Client: The target is Dehydrogenase; the sequence shown may be only one of its domains.
Target sequence: MSTDPRVALSVLISCLEEHLSAVAANRGARDASVSAAFLAVADSYEEYEDALYESYAEFLPLTVADEDDDDDPYDPDGLNDGGGN
Starting antibody, heavy-chain and light-chain variable domains: VH: EVQLQESGPSLVKPSQTLSLTCSVTGDSVTNNRWSWIRKFPGNKLEYMGYIDRSGYAYYHPSLKSRISITRDTSKNQYYLQLNSVTTEDTATYYCASQSGSVWGAGTTVTVSS VL: DIVLTQSPATLSVTPGDSVSLSCRASQSISKVLHWYQQKSHESPRLLIKYASTLMSGIPSRFSGSGSGTDFTLSINSVETEDFGMYFCQQKVYYPTTFGGGTKLEIK

A model of the two together, with the target as the first chain:
Amino acid sequence: MSTDPRVALSVLISCLEEHLSAVAANRGARDASVSAAFLAVADSYEEYEDALYESYAEFLPLTVADEDDDDDPYDPDGLNDGGGN
Amino acid sequence: EVQLQESGPSLVKPSQTLSLTCSVTGDSVTNNRWSWIRKFPGNKLEYMGYIDRSGYAYYHPSLKSRISITRDTSKNQYYLQLNSVTTEDTATYYCASQSGSVWGAGTTVTVSS
Amino acid sequence: DIVLTQSPATLSVTPGDSVSLSCRASQSISKVLHWYQQKSHESPRLLIKYASTLMSGIPSRFSGSGSGTDFTLSINSVETEDFGMYFCQQKVYYPTTFGGGTKLEIK
């Protein structure tokens, strides 16, 4: 039932490579493929952290803004009115 | 091995608050991200929201005005509260890990006069 | 919201047949598409993550492919235990969404 951390890491690396490729192919305007690749990195990073914890009881030092309403890079904690309780 | 179990009422009257509990065994409720998902009659699944390891909750926008997801670390449980229910909230409710790797058995809630 | 359209809605087959189930996204979701199986009276079971990564303990007759908007779950030589509902899920865009499902049933 647990994800192998090696597999989850491989997925994260692949998502990072795809993001770089999408950015390099996009000559300056934001497009959906760059946005999707960016968010895939975020998702695969959190999945890798979950797998790492499940196998080794270890977390990563960075957090990813998750489920952010406006996806604003200037809102670092992401959600003030939906959390904490 | 992590296990999840939903508990709560099977029948709720319209305009009342639906309150469900998910009991977590095999790990601490603070060590994972935990979600609520529901399945409507007709086999449609809706992701309702989740609570992260820090205790912050994130909600589906259509539910944001009436949903609350919280936890109690001393009881190793997390909760769903859905206010002002209507017959359209009749569904089977599941607790699950955010990754989708672990699910509870589900609890069917009927909203009816 | 990202809409996931699954087709066909129902797929009737004989055990031993090979089948493909389709999931189409309303916009690119990269490869962040997950597949679940739900049999009668059971909770959903995660089969495949990230379009093609088979979860531990899932039989090798299941496979997945696709990226962007078009995704396929394939079952090679369907067994009687495979009948039930199949759902796709995207986790790229908030809020996370599911497809409407495909019912795999015995002919």
């Amino acid at each position: 039932m647990s994800t192998d951390p090696r597999v989850a890491l491989s997925v994260l690396i692949s998502c990072l490579e795809e993001h770089l490729s999408a950015v390099a192919a996009n000559r300056g305007a934001r497009d959906a493929s760059v946005s999707a690749a960016f968010l895939a990195v975020a998702d695969s990073y959190e999945e890798y952290e979950d797998a790492l914890y499940e196998s080794y009881a270890e977390f990563l030092p960075l957090t990813v803004a998750d489920e952010d309403d406006d996806d604003d890079p200037y809102d670092p904690d992401g959600l003030n009115d939906g959390g904490g309780n | 091995e992590v296990q999840l179990q939903e508990s709560g009422p099977s029948l709720v009257k319209p305009s009342q608050t639906l309150s469900l509990t998910c009991s977590v065994t095999g790990d601490s409720v603070t060590n994972n991200r935990w979600s609520w998902i529901r399945k409507f009659p007709g086999n449609k699944l809706e992701y309702m929201g989740y609570i992260d390891r820090s205790g912050y909750a994130y909600y589906h926008p259509s539910l944001k005005s009436r949903i609350s997801i919280t936890r109690d670390t001393s009881k190793n449980q997390y909760y769903l509260q859905l206010n002002s229910v209507t017959t359209e909230d009749t569904a089977t409710y599941y607790c699950a890990s955010q990754s989708g790797s672990v699910w509870g058995a589900g609890t069917t809630v009927t909203v009816s006069s | 919201d990202i809409v996931l359209t699954q087709s066909p809605a129902t797929l009737s087959v004989t055990p031993g047949d090979s089948v493909s189930l389709s999931c189409r996204a309303s916009q690119s979701i990269s490869k962040v598409l997950h597949w679940y199986q739900q049999k009668s009276h059971e909770s959903p079971r995660l089969l495949i993550k990230y379009a093609s990564t088979l979860m531990s303990g899932i039989p090798s007759r299941f496979s997945g492919s696709g990226s962007g908007t078009d995704f396929t779950l394939s079952i090679n030589s369907v067994e009687t235990e495979d009948f039930g509902m199949y759902f796709c899920q995207q986790k790229v865009y908030y809020p996370t969404t599911f497809g409407g499902g495909t019912k795999l049933e015995i002919k």
Residues are numbered sequentially along each chain. Every complex here is a computed model, and every binding effect is read from those models, not measured.

Client: Take the starting antibody as the current lead. The first candidate pairs light-chain I29A in CDR-L1 with light-chain Y50I in CDR-L2. Would it bind better or worse than that lead?

Consultant: Much worse, by prediction, so the lead stays. Light-chain Tyr50 rests against target Val11, Ser44 and Glu47 and H-bonds to Asp43, while light-chain Ile29 only grazes Ala36. With both swaps, the model no longer places the antibody reliably. Ile50 cannot form the side-chain H-bond, which may contribute, but the pair doesn't separate the two effects.

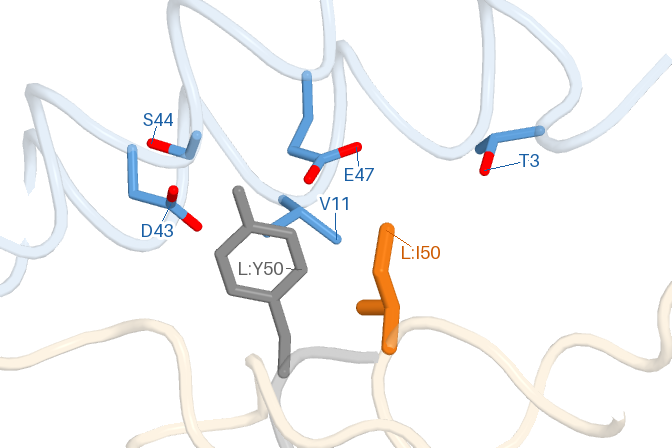
Light-chain Y50I, with the old side chain in gray, the new one in orange and target residues Thr3, Val11, Asp43, Ser44 and Glu47 in blue. The close-ups each come from a single predicted structure, whose polar contacts are dashed; the text counts only contacts that most of the models share.

Client: What is the verdict on heavy-chain Y56H, in CDR-H2, together with light-chain Y50F?

Consultant: Detrimental, according to the predictions; neither swap is kept. Phe50 still covers Val11, Ser44 and Glu47 but loses the H-bond to target Asp43. Heavy-chain Tyr56 sits against target Gly83 and Gly84, and His56 holds no lasting contact. The pose moves, and heavy-chain Arg33 gains a salt bridge with Glu49, which evidently doesn't compensate. The missing Tyr50 hydroxyl is a plausible part of the cost.

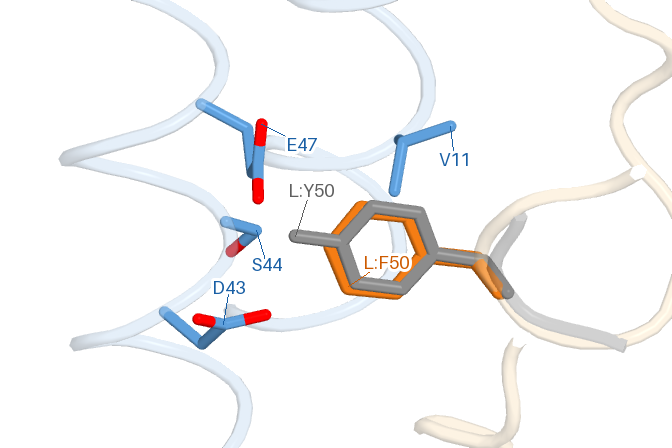
Light-chain Y50F beside target residues Val11, Asp43, Ser44 and Glu47.

Client: Please tell me whether heavy-chain S99N, in CDR-H3, with light-chain Y94L, in CDR-L3, tends to improve or spoil binding.

Consultant: It is predicted to improve it, so both swaps enter the current lead. Heavy-chain Ser99 merely brushes target Glu47, whereas Asn99 H-bonds to Asp50. Light-chain residue 94 touches the target lightly either way, near Asp68 as Tyr and near Asp66 and Asn80 as Leu. Elsewhere, heavy-chain Asn31 now reaches Phe59, though heavy-chain Arg53 gives up its salt bridge with Asp50. The polar Asn99 side chain probably helps, but Y94L could share the credit.

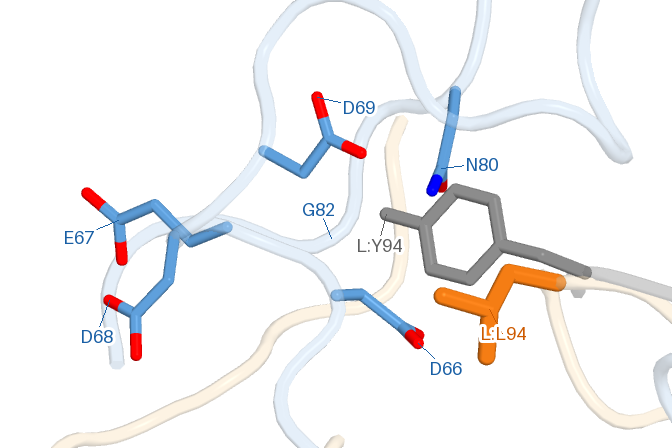
Light-chain Y94L near target residues Asp66, Glu67, Asp68, Asp69, Asn80 and Gly82.

Client: Does heavy-chain Y56H weaken binding when it comes with light-chain K49Q, a framework position?

Consultant: No, predicted binding looks about the same, and the lead is left as it was. Light-chain Lys49 forms a salt bridge with target Glu47; Gln49 replaces it with an H-bond to the same residue. His56 again loses the glycine contact. The pose shifts, with heavy-chain Asn99 gaining an H-bond to Glu47 while heavy-chain Asp27 loses its H-bond to Tyr53. These gains and losses may simply cancel.

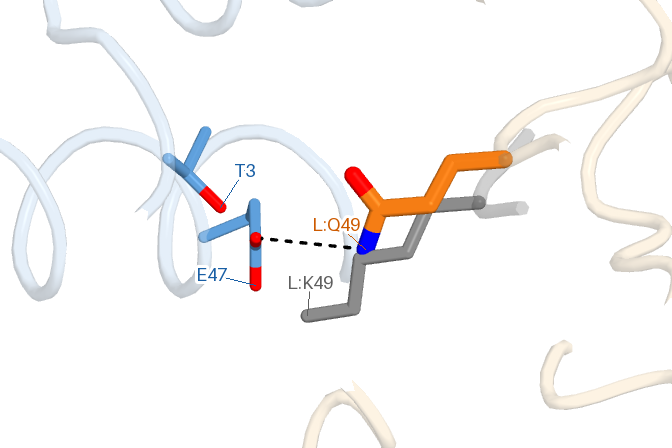
Light-chain K49Q beside target residues Thr3 and Glu47.

Client: Next come heavy-chain S101H in CDR-H3 and light-chain V92F in CDR-L3. Is this candidate better or worse than the current lead?

Consultant: Far worse in the predictions, and it is dropped. Light-chain Val92 nestles against target Ala36 and Leu39, and heavy-chain Ser101 lies loosely near Ser2 and Glu54. After the swaps, no dependable arrangement of the complex emerges. Both new side chains are much larger, so crowding is a reasonable suspicion, though not one the model can confirm.

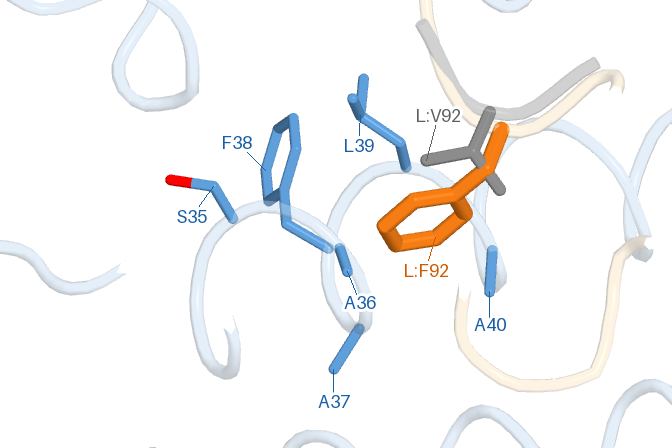
Light-chain V92F, laid onto the earlier design's pose, with target residues Ser35, Ala36, Ala37, Phe38, Leu39 and Ala40.

Client: And the verdict on heavy-chain N31D, in CDR-H1, with light-chain L94P?

Consultant: Detrimental, as modelled; the lead keeps Asn31 and Leu94. Heavy-chain Asn31 H-bonds to target Tyr53 and lies against it and Phe59. Asp31 only skims Tyr53. Light-chain residue 94 makes slight contact before and after. The pose shifts, and heavy-chain Asp27 ends up close to Glu54, like charge facing like charge. Adding another acid to a binder facing so acidic a surface is a likely handicap.

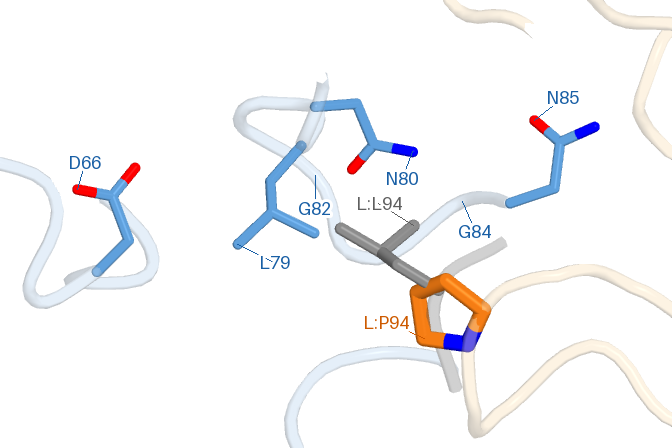
Light-chain L94P near target residues Asp66, Leu79, Asn80, Gly82, Gly84 and Asn85.

Client: Does heavy-chain N99K, joined by light-chain I29S, tend to improve or spoil binding?

Consultant: It tends to spoil it, and by a large margin in the predictions, so the lead is unchanged. Lys99 exchanges the Asn99 H-bond to target Asp50 for a salt bridge with Asp43, and heavy-chain Arg53 regains one with Asp50. Light-chain Ser29 loses the faint touch Ile29 had on Ala36. On paper the charges look favorable; the contacts don't explain the size of the drop.

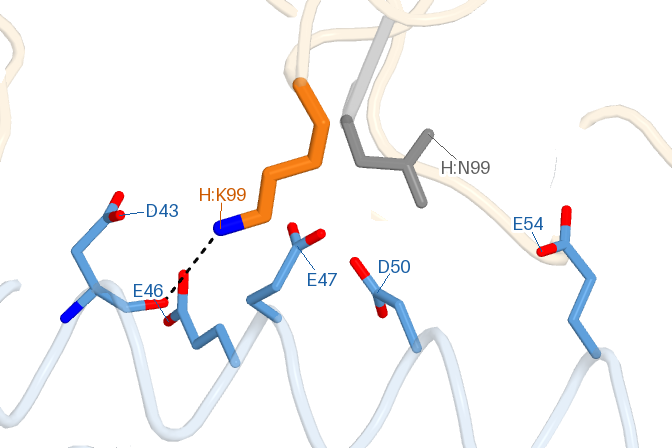
Heavy-chain N99K among target residues Asp43, Glu46, Glu47, Asp50 and Glu54.

Client: Does heavy-chain N31H with light-chain Y50D weaken binding?

Consultant: Yes, severely, by prediction, and neither swap is carried on. In the lead, Asn31 engages target Tyr53 and Phe59, while Tyr50 covers Val11, Ser44 and Glu47 and H-bonds to both the side chain and backbone of Asp43. The altered antibody can't be positioned with any assurance. Asp50 would put a negative charge beside Asp43 and Glu47, a probable source of repulsion.

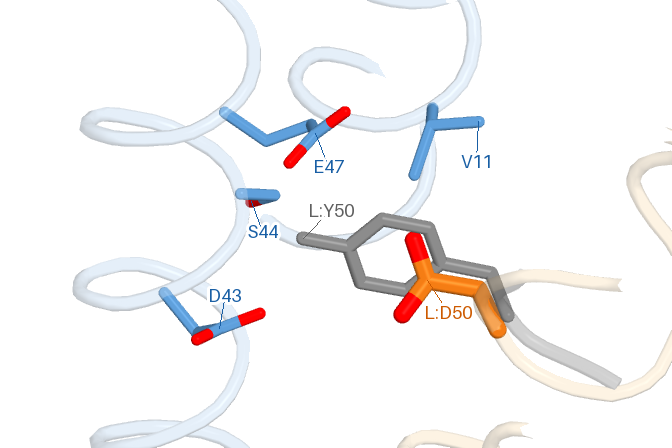
Light-chain Y50D, laid onto the earlier design's pose, with target residues Val11, Asp43, Ser44 and Glu47.

Client: How does light-chain V32N, in CDR-L1, combined with light-chain K49R, compare with the current lead?

Consultant: Much worse, on the predictions; the lead stands. Arg49 preserves both the contact and the salt bridge with target Glu47. Asn32 still meets Ala40 but loses Val32's contact with Asp43. Nearby, light-chain Lys31 drops its H-bond to Ser14, and Tyr50 loses the one to the backbone of Asp43. A polar side chain is perhaps a poorer match for Ala40 than Val, though the pairing leaves that open.

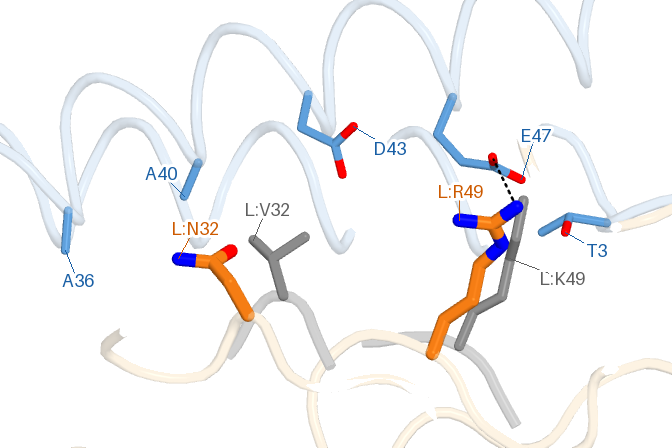
Light-chain V32N and K49R with target residues Thr3, Ala36, Ala40, Asp43 and Glu47.

Client: What is the verdict on light-chain V32H with light-chain S56N, the latter in CDR-L2?

Consultant: Strongly detrimental, as predicted, so both are set aside. Asn56 does gain an H-bond to the backbone of target Ser2, where Ser56 had only a passing touch. His32, however, keeps Ala40 and loses Asp43. The pose shifts, costing light-chain Ser30 its contact with Ala36 and Lys31 its H-bond to Ser14. The larger, more polar His may suit this spot less well than Val.

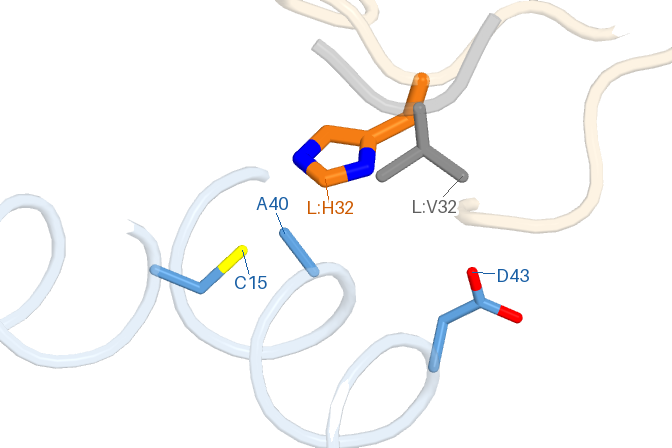
Light-chain V32H beside target residues Cys15, Ala40 and Asp43.

Client: Would heavy-chain R33A, in CDR-H1, with light-chain K91H, in CDR-L3, tend to improve or spoil binding?

Consultant: Spoil it, heavily, in the computed ranking; the lead retains Arg33 and Lys91. Heavy-chain Arg33 bridges to target Asp50 and lies along Glu46, and light-chain Lys91 bridges to Asp43. With both replaced, the predicted complex loses its definition. Ala has no charge and His is often neutral, so weaker attraction to the acidic helices is the likely reason.

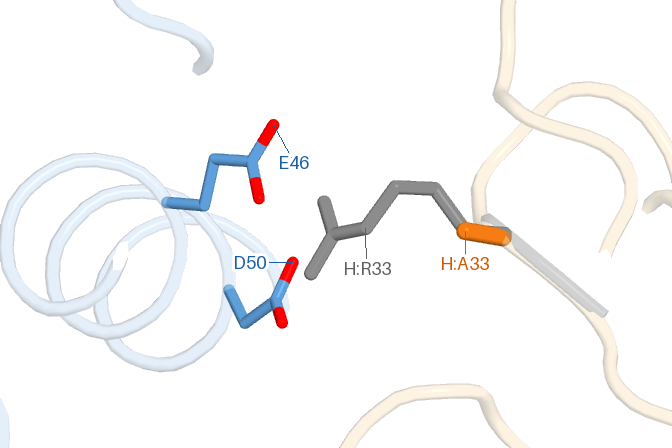
Heavy-chain R33A, laid onto the earlier design's pose, with target residues Glu46 and Asp50.

Client: Does heavy-chain N31I with light-chain Y50E weaken binding?

Consultant: Yes, by a wide margin in the predictions, and the lead is untouched. The contacts at stake are Asn31's with target Tyr53 and Phe59, and Tyr50's with Val11, Asp43, Ser44 and Glu47. No trustworthy placement survives the swaps. Ile31 cannot H-bond through its side chain, and Glu50 brings negative charge towards acidic neighbors; either could contribute.

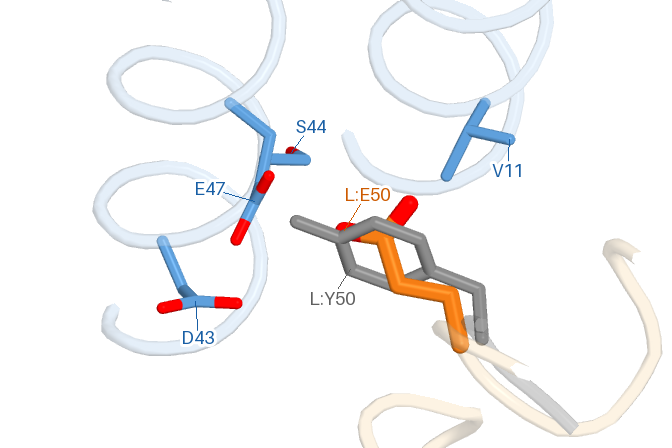
Light-chain Y50E with target residues Val11, Asp43, Ser44 and Glu47.

Client: Now heavy-chain S101G and light-chain S28I, in CDR-L1. Better or worse than the current lead?

Consultant: Better, by prediction, and both swaps join the lead. Light-chain Ser28 just reaches target Ala36; Ile28 lightly touches Ala32, Ser33 and Ala36. Heavy-chain Gly101 keeps a faint contact with Ser2 but leaves Glu54. The pose also shifts. Apolar Ile near two alanines is a sensible match, but the contacts are slight and the gain can't be assigned to one swap.

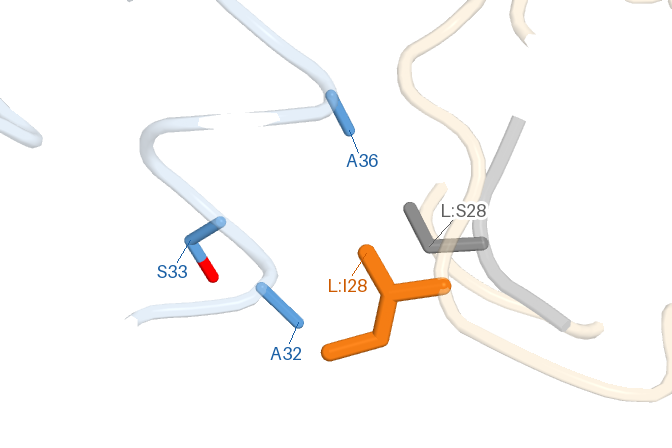
Light-chain S28I beside target residues Ala32, Ser33 and Ala36.

Client: What about heavy-chain N32R, in CDR-H1, with heavy-chain A57T, in CDR-H2: what is the verdict?

Consultant: Beneficial, the models suggest, so Arg32 and Thr57 are carried forward. Heavy-chain Asn32 barely meets target Asp50, while Arg32 lies against Tyr53 and Glu54 and forms a salt bridge with Glu54. Thr57 gives up a slight contact with Pro73. Asn31 also loses Phe59 as the pose shifts. The new positive charge opposite Glu54 is the likeliest benefit, although A57T came along with it.

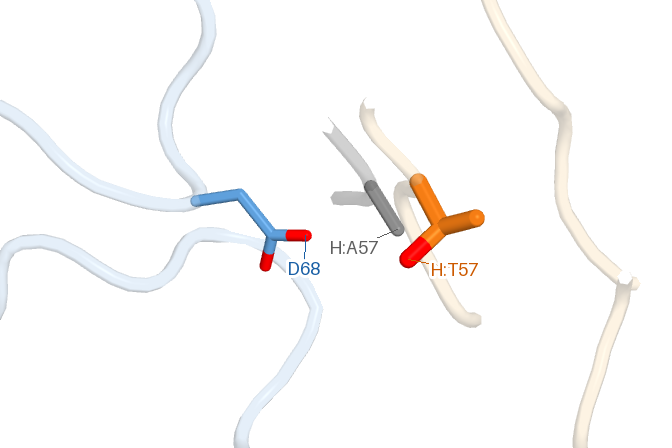
Heavy-chain A57T near target residue Asp68.

Client: Does reversing two earlier changes, with heavy-chain R32N and light-chain I28S, tend to improve or spoil binding?

Consultant: It tends to spoil it, the predictions say, so Arg32 and Ile28 stay. Asn32 falls back to a faint touch on target Asp50, without the salt bridge to Glu54. Ser28 no longer reaches Ala32, and heavy-chain Asn99 loses an H-bond to Glu54. Losing the Arg32 charge is a natural explanation, but Ile28 may matter too.

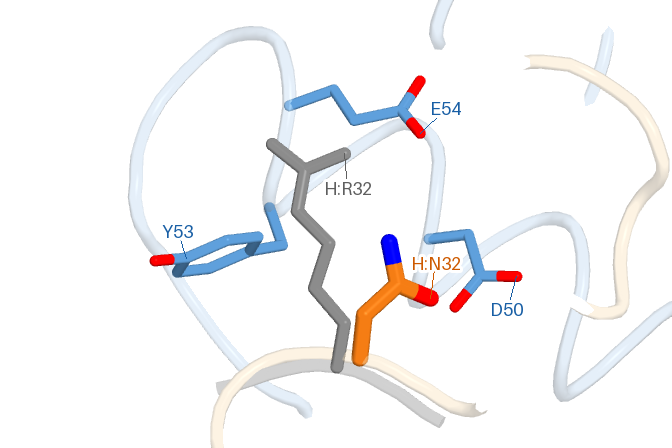
Heavy-chain R32N beside target residues Asp50, Tyr53 and Glu54.

Client: Does heavy-chain D27F, in CDR-H1, with light-chain L94N weaken binding?

Consultant: Yes, it is predicted to, and the lead keeps Asp27 and Leu94. Heavy-chain Asp27 H-bonds to target Tyr53; Phe27 turns to Met1 and Glu54 instead. Asn94 gains only light contact with Glu67 and Asp68. Around them, Arg32 leaves Tyr53 and Asn99 loses its H-bonds to Asp50 and Glu54, outweighing a regained Arg53 salt bridge with Asp50. Phe's inability to replace Asp27's side-chain H-bond may be part of it.

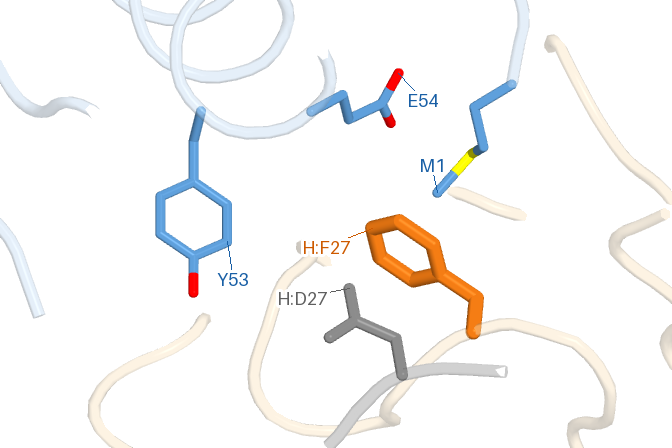
Heavy-chain D27F with target residues Met1, Tyr53 and Glu54.

Client: Which design is best overall?

Consultant: The current lead, carrying heavy-chain S99N, S101G, N32R and A57T and light-chain Y94L and S28I. It is predicted to be far better than the start.
Best design, heavy-chain and light-chain variable domains: VH: EVQLQESGPSLVKPSQTLSLTCSVTGDSVTNRRWSWIRKFPGNKLEYMGYIDRSGYTYYHPSLKSRISITRDTSKNQYYLQLNSVTTEDTATYYCASQNGGVWGAGTTVTVSS VL: DIVLTQSPATLSVTPGDSVSLSCRASQIISKVLHWYQQKSHESPRLLIKYASTLMSGIPSRFSGSGSGTDFTLSINSVETEDFGMYFCQQKVYLPTTFGGGTKLEIK

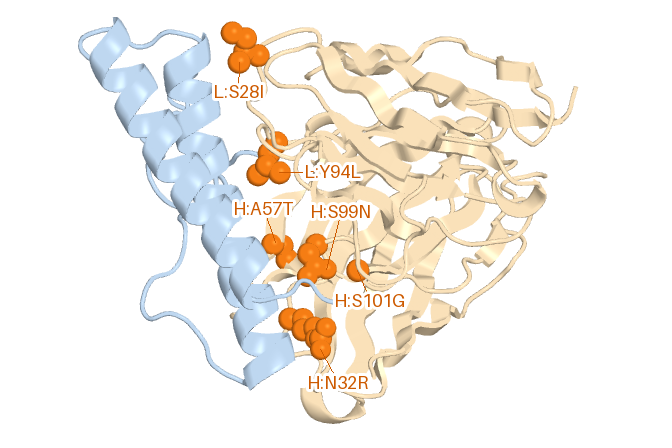
The whole final complex, with the target in pale blue, the binder in pale orange and the side chains that differ from the start as orange spheres.

Client: What, then, does this target want from a binder?

Consultant: The predictions favor positive side chains facing its acidic helices: heavy-chain Arg32 near Glu54, Arg33 near Asp50, and light-chain Lys91 near Asp43 and Glu47. Charge alone isn't enough, as N99K shows, and light-chain Lys49 seems replaceable by Gln, at least alongside Y56H.

Light-chain position 50 favors Tyr, which combines an aromatic surface with H-bonding; Ile, Phe, Asp and Glu all lose ground. Small apolar Val suits light-chain positions 32 and 92, beside alanine and leucine. Keep Ile at light-chain 29, where Ala and Ser both accompany large losses, and Ile at 28.

On the heavy chain, Asn31 and Asp27 serve Tyr53 through H-bonds, and Asn99 serves Asp50 and Glu54. Position 101 accepts Gly, but His there accompanies a failure.

Avoid new acids near Asp43, Glu47 or Tyr53, polar swaps at light-chain 32, and added bulk at light-chain 92. Since every candidate changes two residues, these are leanings for single positions, not proofs.